Substitutions in a nanobody against a CENP-V/GFA domain-containing protein

The target, a CENP-V/GFA domain-containing protein from Dothideomycetes: MEGGCFCGKVRYSVSGDPVAKALCHCLDCRKITGSTYSTNAIFPKDGFKLVSGTPKQHAVKADSGNTITSHFCGDCGSTMWRDGNAFPGMMVFKVGTFDDVNAFDKFKPGAELFAPERVSWVPEMEGAAQKKAMS

The starting nanobody, numbered sequentially like the target: QVQLVESGGGLVQAGGSLRLSCAASGFTGEIYYLAWYRQAPGKEREWVAAIFPIFDEIKYADSVKGRFTISRDNAKNTVYLQMNSLKPEDTAVYYCYVGDDGGYWGQGTQVTVSA

Here is the predicted structure of the unmutated complex.
């Protein structure tokens, strides 16, 4: 799977199958995406390659002490993946930054995280596990 | 205090089997992630297998699919890795990792697979 930012300056590839696919309704994901939720595919870092460009990083520390880092294009602002110590060695890709126009269909979520935060006019996804939070 | 104690490592011939155990205690949060990682000399620590209670999933690295099985016994608070059909390239220190609200590593157990 190949992907990148909106302006094309940062390009990446990720090989293999995702270990998980999820929507996240948390307030951080709303701010990061400017949307009601984020759409995520989680891959082991072993198959990741930065093809061109250099993303910028923004790290936050959760109340649990876990650090999570957003990797984004400094020119166009697209957030492409997040990583951190909650799932060591894993990368959380924003599915909308994959090049394949069918990526959202290919990576249908199996779970909704922070489901109690779901905006009232967004329906629950049929067949997805409904989770209160991450922890 | 959180404690993770791995056991079950050792020396085994190629084609053999080992069962690793990770006894976990002192957790106060809801466990969202249980995993085994391994680190060969001179290499980065790599993910092997995981139970994702948060996603209702169990997943394996491609290099171990069909040979390794991760499981847990909630009554004993223990995570297992059953390793079958072992290869020399499986030689590494194996670490368990448990996530509840923080993240905790065990001390590691050595697995050596001879040709």
């Amino acid at each position: 799977m190949e992907g990148g930012c909106f302006c094309g300056k940062v390009r990446y590839s990720v090989s293999g199958d995702p270990v998980a696919k999820a929507l996240c309704h948390c307030l951080d994901c709303r701010k990061i995406t400017g949307s009601t939720y984020s759409t995520n595919a989680i891959f082991p870092k072993d198959g990741f390659k930065l093809v061109s460009g250099t993303p910028k990083q923004h790290a936050v520390k959760a109340d649990s002490g876990n650090t999570i880092t957003s990797h984004f294009c400094g020119d166009c602002g697209s957030t492409m993946w997040r990583d951190g110590n909650a799932f060591p060695g894993m990368m959380v890709f924003k599915v909308g930054t994959f090049d394949d126009v069918n990526a959202f269909d290919k990576f249908k979520p199996g779970a909704e995280l922070f489901a109690p935060e779901r905006v009232s006019w967004v329906p629950e996804m049929e067949g997805a596990a409904q989770k209160k939070a991450m922890s | 205090q959180v404690q993770l104690v791995e056991s079950g490592g050792g020396l085994v011939q190629a084609g053999g089997s080992l069962r690793l155990s990770c006894a976990a205690s002192g957790f106060t949060g809801e466990i969202y992630y249980l995993a085994w990682y391994r680190q060969a000399p001179g290499k980065e620590r790599e993910w092997v297998a995981a139970i994702f209670p948060i996603f209702d999933e169990i997943k394996y690295a491609d290099s171990v699919k069909g040979r390794f099985t991760i499981s847990r016994d909630n009554a004993k608070n223990t995570v297992y890795l059953q390793m079958n059909s072992l290869k020399p390239e499986d030689t590494a220190v194996y670490y368990c990792y448990v996530g509840d609200d923080g993240g905790y590593w065990g001390q590691g157990t050595q697995v050596t697979v001879s040709a």

Every structure and binding outcome described here was computed, not measured.

1. Swapping Y33R, F52N, Y97V and D101H into the starting nanobody, the first baseline, left a far weaker predicted binder. Originally, Y33 in CDR1 had rested against target F87, and F52 in CDR2 against target V19 and F87. In CDR3, Y97 had covered target P88 and hydrogen-bonded to the backbone of target N85, while the backbone of D101 bonded to target S64. The mutant could not be placed reliably on the target. Removing three aromatic rings from a largely nonpolar surface was a plausible cause, although no single substitution could be blamed.

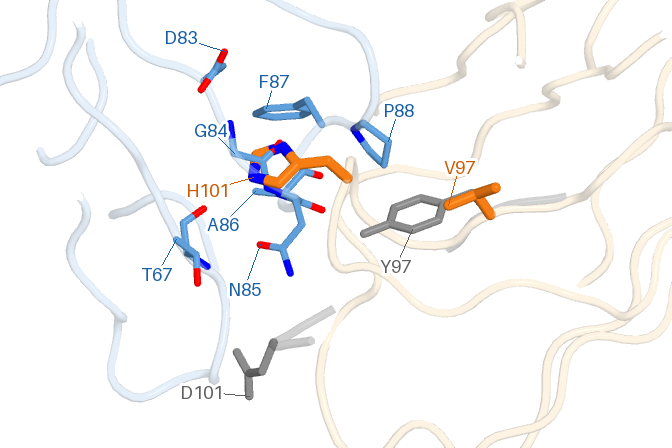
D101H and Y97V overlaid on the baseline pose near target N85, A86, F87 and P88, with old side chains gray, new ones orange and target residues blue. These views use one predicted model apiece and draw its polar contacts as dashes; a bond that most other predictions lack is treated as absent in the text.

2. Predicted binding after Y33I, I54S, Y97R and D100Y was much weaker. The binder again gave up the tyrosines that met target F87 and P88. It also lost I54 of CDR2, which had nestled against target L113, K131 and M134, a surface that a small, polar serine would be expected to cover poorly. D100 in CDR3 had only grazed target S135. No dependable pose emerged, so the new contacts were unknown.

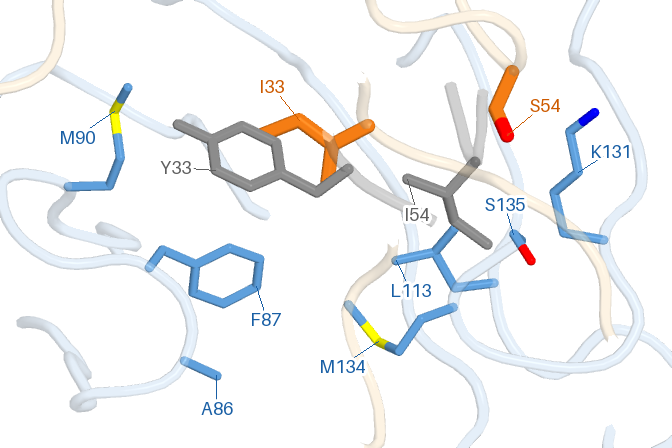
I54S and Y33I near target F87, L113, K131 and M134.

3. With F52L, F55Q, K59V and D101T, binding was predicted to be severely compromised, and the model settled on no trustworthy arrangement. In the baseline, F55 of CDR2 had lain against target A20, I42 and L113, while binder F52 and K59 both touched target V19. A polar glutamine at 55 and a smaller leucine at 52 probably suited this hydrophobic patch poorly. Their effects could not be separated from those at 59 and 101.

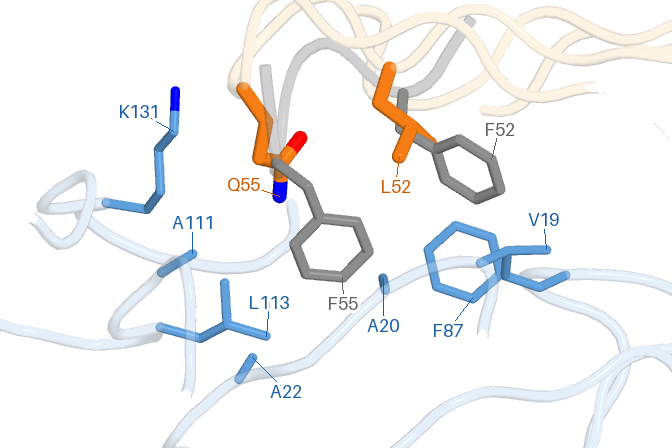
F55Q and F52L overlaid on the baseline pose near target V19, A20, F87 and L113.

4. When the binder underwent P53D and D101P, its complex was predicted to form more readily. In CDR2, P53 had made a backbone hydrogen bond to target K131, whereas D53 only brushed that lysine. P101 kept the backbone bond to target S64, added one to target N66, and rested against target S64 and S135. Proline may have steadied CDR3, and aspartate may have benefited from the nearby positive charge, but neither was tested alone. This mutant became the baseline.

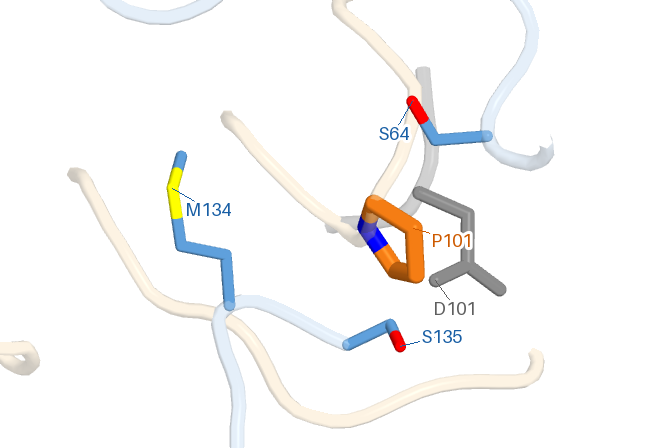
D101P beside target S64, M134 and S135.

5. Against a mutant bearing Y32D, D53I, I54A and P101D, the baseline remained the better predicted binder. Y32 in CDR1 had hydrogen-bonded to the backbone of target A86 and leaned on target A86, F87 and M134, but D32 merely skimmed target M134 and S135. A54 gained a backbone bond to target K131 and contact with S135, yet gave up the isoleucine's reach to target F87, L113 and M134. I53 stayed peripheral, and D101 lost the proline's bonds. The loss of nonpolar coverage was a likely explanation.

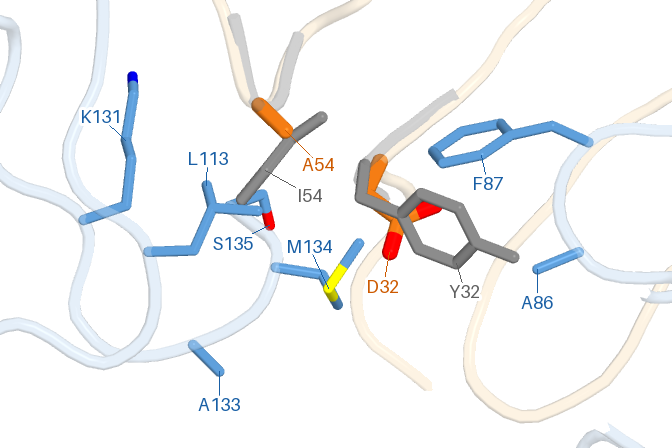
I54A and Y32D near target A86, F87, L113, K131, M134 and S135.

6. Carrying F52L, I54V, F55Y and D56S, the binder formed a far weaker predicted interaction than the baseline, with no credible pose. These CDR2 substitutions shrank two hydrophobic side chains and added a hydroxyl to the ring that faced target A20, A22, I42, F87 and L113. They also removed the charge behind the salt bridge from binder D56 to target K131. Together, the individually modest changes appeared to be more than this loop could tolerate.

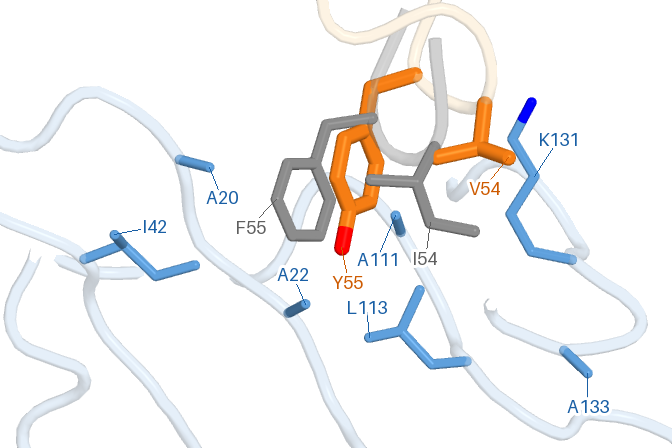
F55Y and I54V overlaid on the baseline pose near target A20, A22, I42, L113 and K131.

7. Swapping in Y32K, D53T, G99Y and P101D left an about equally good predicted binder. K32 abandoned the tyrosine's contacts for target S135, T53 remained marginal, and D101 only grazed target S64 and N66. Binder F52 also slipped off target F87. However, G99 in CDR3 had made no steady contact, whereas Y99 hydrogen-bonded to target N66 and lay against N66 and A86. Binder Y97 gained packing and a backbone bond at target A86. Gains and losses apparently balanced, and the baseline was kept.

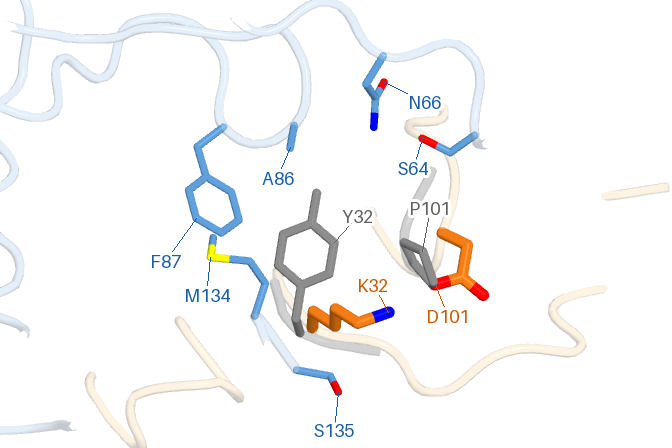
Y32K and P101D near target S64, N66, A86, F87 and S135.

8. Predicted binding after Y33W alone was much weaker. The tryptophan kept the tyrosine's contact with target F87 and extended to target P88, and binder Y97 gained a bond to the backbone of target A86. Meanwhile, binder Y32 lost its hold on target A86 and F87. The larger ring probably crowded this loop of the target and displaced its own neighbor.

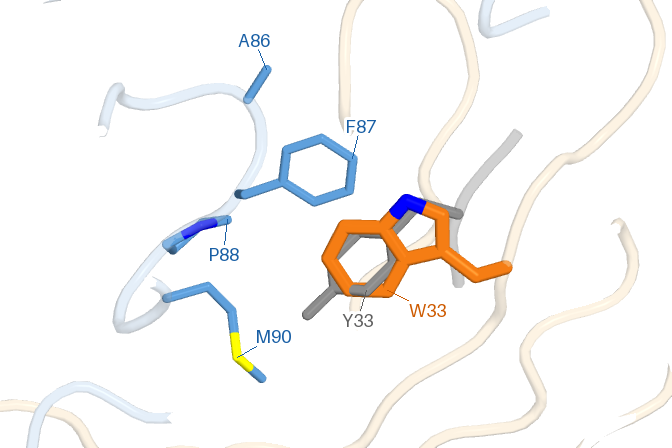
Y33W beside target A86, F87, P88 and M90.

9. With F55W, binding was predicted to be compromised. W55 still met target A20, I42 and L113 but lost the phenylalanine's contacts with target A22 and F87. A new backbone bond from binder I54 to target K131 did not make up the difference. The site seemed to fit a phenyl ring better than the bulkier indole.

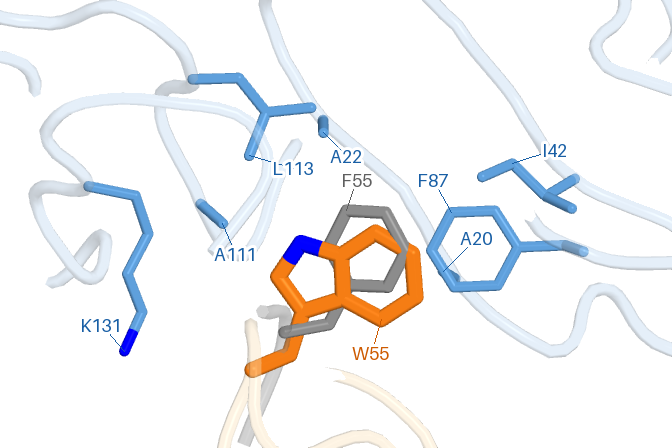
F55W among target A20, A22, I42, F87 and L113.

10. When the binder underwent G99F and P101D, its complex was predicted to form about as readily. F99 reached target N66, A86 and M134, which glycine had not, and binder Y97 again engaged target A86. In exchange, binder Y32 lost target A86 and F87, and D101 retained only the backbone bond to target S64. The new ring seemed to take over part of the role of Y32 without a net gain, so the baseline stood.

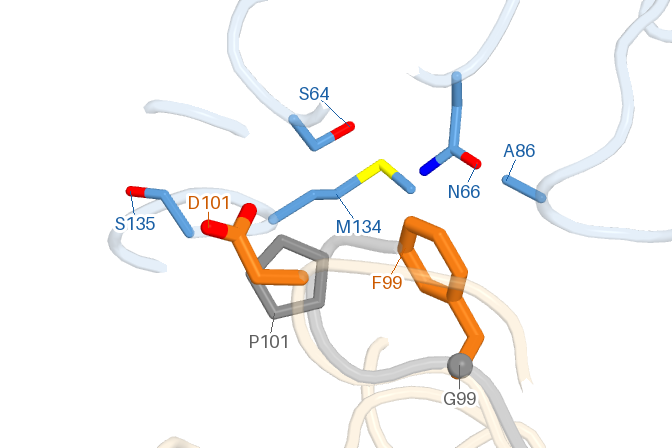
P101D and G99F near target S64, N66, A86, M134 and S135.

11. With Y32K, K59I, G99F and P101D, the baseline was outperformed in the prediction. K32 lay along target M134 and S135, while F99 covered target N66, A86 and F87, and binder Y97 gained its bond and packing at target A86. I59 in CDR2 touched target V19 as lysine had, and D101 kept a backbone bond to target N66. Binder F52 lost target V19, and binder I54 lost target L113. Only Y32K and K59I distinguished this mutant from the previous one, so one or both supplied the advantage. Lysine may have left more room for F99, and isoleucine was a natural partner for valine. All four substitutions entered the new baseline.

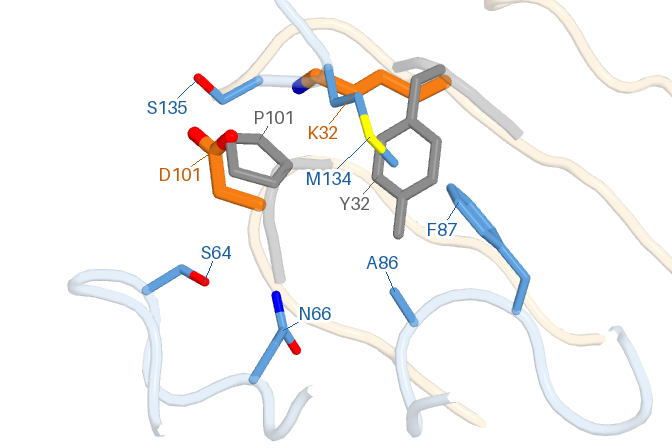
Y32K and P101D near target S64, N66, A86, F87, M134 and S135.

12. Carrying G102Y, the binder formed a predicted interaction that roughly matched that of the baseline. This CDR3 glycine had only grazed target N66, and the tyrosine rested on target S64. A ring against a small polar residue probably buried little nonpolar surface, and the substitution was not retained.

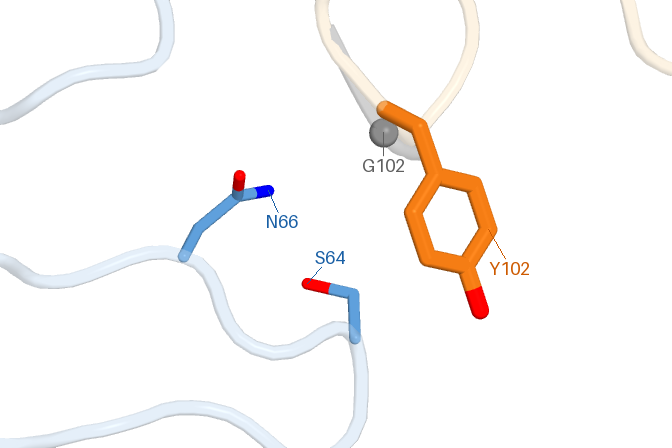
G102Y near target S64 and N66.

13. Swapping in Y33R left a far weaker predicted binder, for which no reliable pose was found. Here one substitution from the first mutant sufficed to undo the modelled complex. A flexible, charged arginine was presumably a poor partner for target F87. Taken with Y33W, this suggested that the position needed both the character and the size of tyrosine.

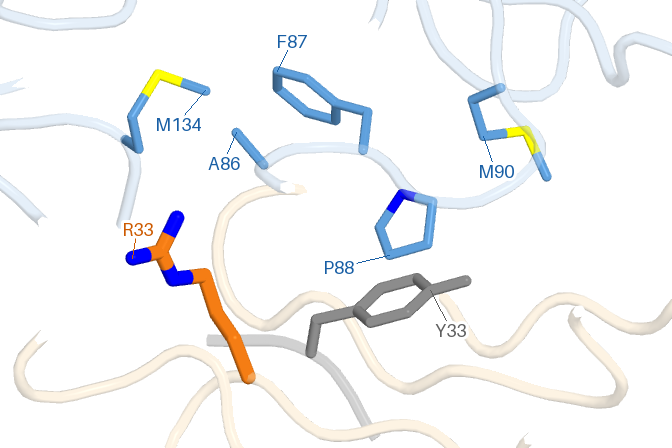
Y33R near target A86, F87, P88 and M90.

14. Predicted binding after D56T and Y97R was much weaker. T56 replaced the salt bridge to target K131 with a hydrogen bond. R97 preserved the bonds to the backbone of target N85 and A86 and the contact with P88, but no longer packed against A86. Binder I54 also lost target F87. Since much of the contact pattern survived, the large decline may have reflected the lost charge pair, the new charge beside a nonpolar loop, or both.

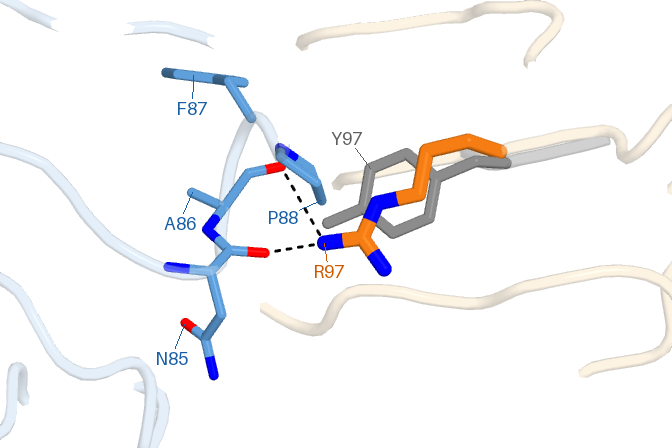
Y97R beside target N85, A86, F87 and P88.

15. With K32H, L34M, D53P and I59K, binding was predicted to be impaired. H32 touched target S135 but lost M134. Position 34 in CDR1 made no steady contact with either side chain, P53 stayed marginal, and K59 still met target V19. Binder F52, I54 and F99 all lost target F87, although binder F55 gained it, and F52 and I54 recovered target V19 and L113, respectively. Thinner coverage of target F87 was a possible cause.

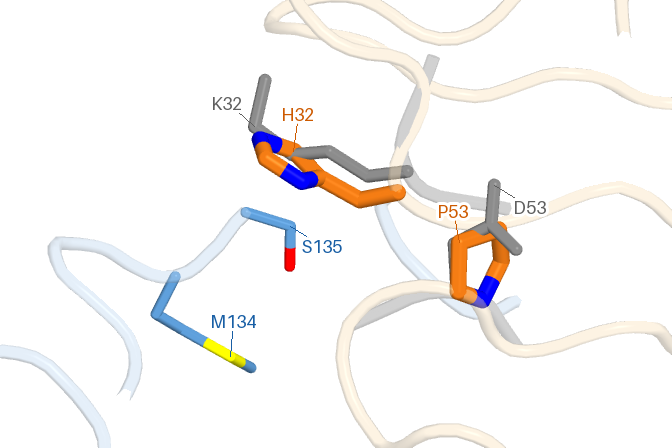
K32H and D53P with target M134 and S135.

16. When the binder underwent D101Q and G102Y, its complex was predicted to form about as readily, and neither substitution was kept. Q101 made the same backbone bond to target N66 as aspartate, which plausibly explained why the side chain mattered little. Y102 again rested on target S64 without evident benefit.

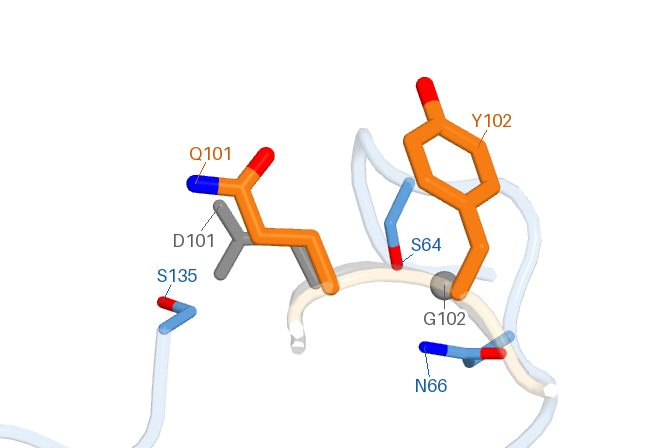
D101Q and G102Y near target S64, N66 and S135.

17. With F52W, the baseline was surpassed as a predicted binder. F52 had contacted only target F87, whereas W52 kept that contact and also reached target I42 and M90. The indole apparently filled hydrophobic space that the phenyl ring had left open, in contrast to tryptophan at 33 or 55. This mutant became the baseline.

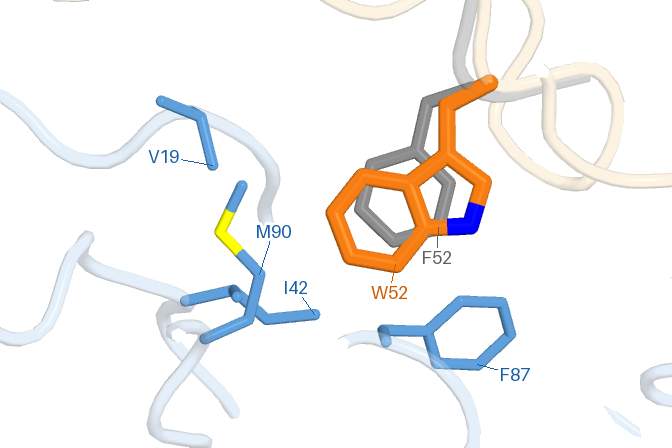
F52W among target V19, I42, F87 and M90.

18. Carrying D53I, the binder formed a predicted interaction about equal to that of the baseline. Both side chains only brushed target K131, and binder F55 lost target A22 at no evident cost. The charge at 53 therefore seemed dispensable in this setting, and the baseline was unchanged.

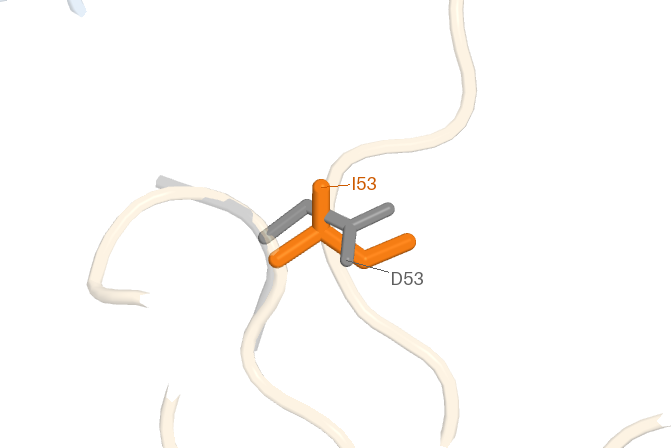
D53I, with no target residue close enough to be drawn.

The best design was that of mutant 17, which carried Y32K, F52W, P53D, K59I and G99F. Its interface was modelled with confidence, and it was predicted to bind far better than the starting nanobody.

Its sequence was: QVQLVESGGGLVQAGGSLRLSCAASGFTGEIKYLAWYRQAPGKEREWVAAIWDIFDEIIYADSVKGRFTISRDNAKNTVYLQMNSLKPEDTAVYYCYVFDDGGYWGQGTQVTVSA

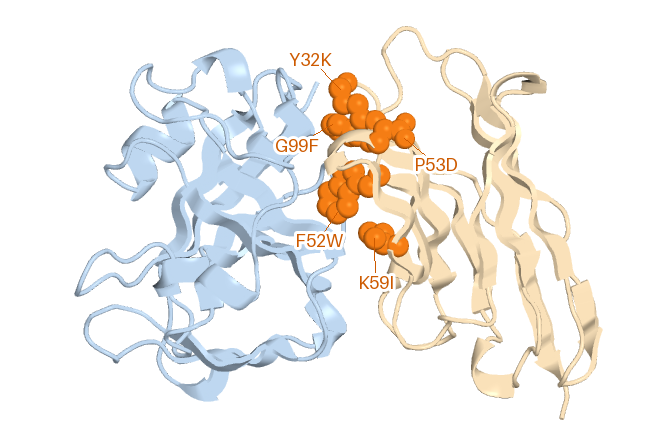
The final complex, with the target pale blue, the binder pale orange and the side chains that differ from the start as orange spheres.

The predictions favored a binder that surrounded the target's A86, F87 and P88 loop with well-fitted aromatic side chains: tyrosine at 33, tryptophan at 52, phenylalanine at 99, and tyrosine at 97, which also bonded to the loop's backbone. Binder I54 and F55 extended this nonpolar surface over target A20, A22, I42, L113 and M134, while D56 paired with target K131. K32 and I59, against target M134 and V19, were favored as a pair alongside F99. The binder's framework also took part, with Y37 and W105 on target P88, W47 on target P44 and M90, and E44 paired with target K45, although these positions were never varied.

Binder positions 53, 101 and 102 tolerated some variation. The predictions disfavored arginine at 33 and tryptophan at 33 or 55. They also disfavored combinations that shrank the hydrophobic side chains of CDR2 or replaced D56 or Y97. Added bulk gave its clearest predicted gain at 52, where it reached further hydrophobic target residues while preserving the existing contacts.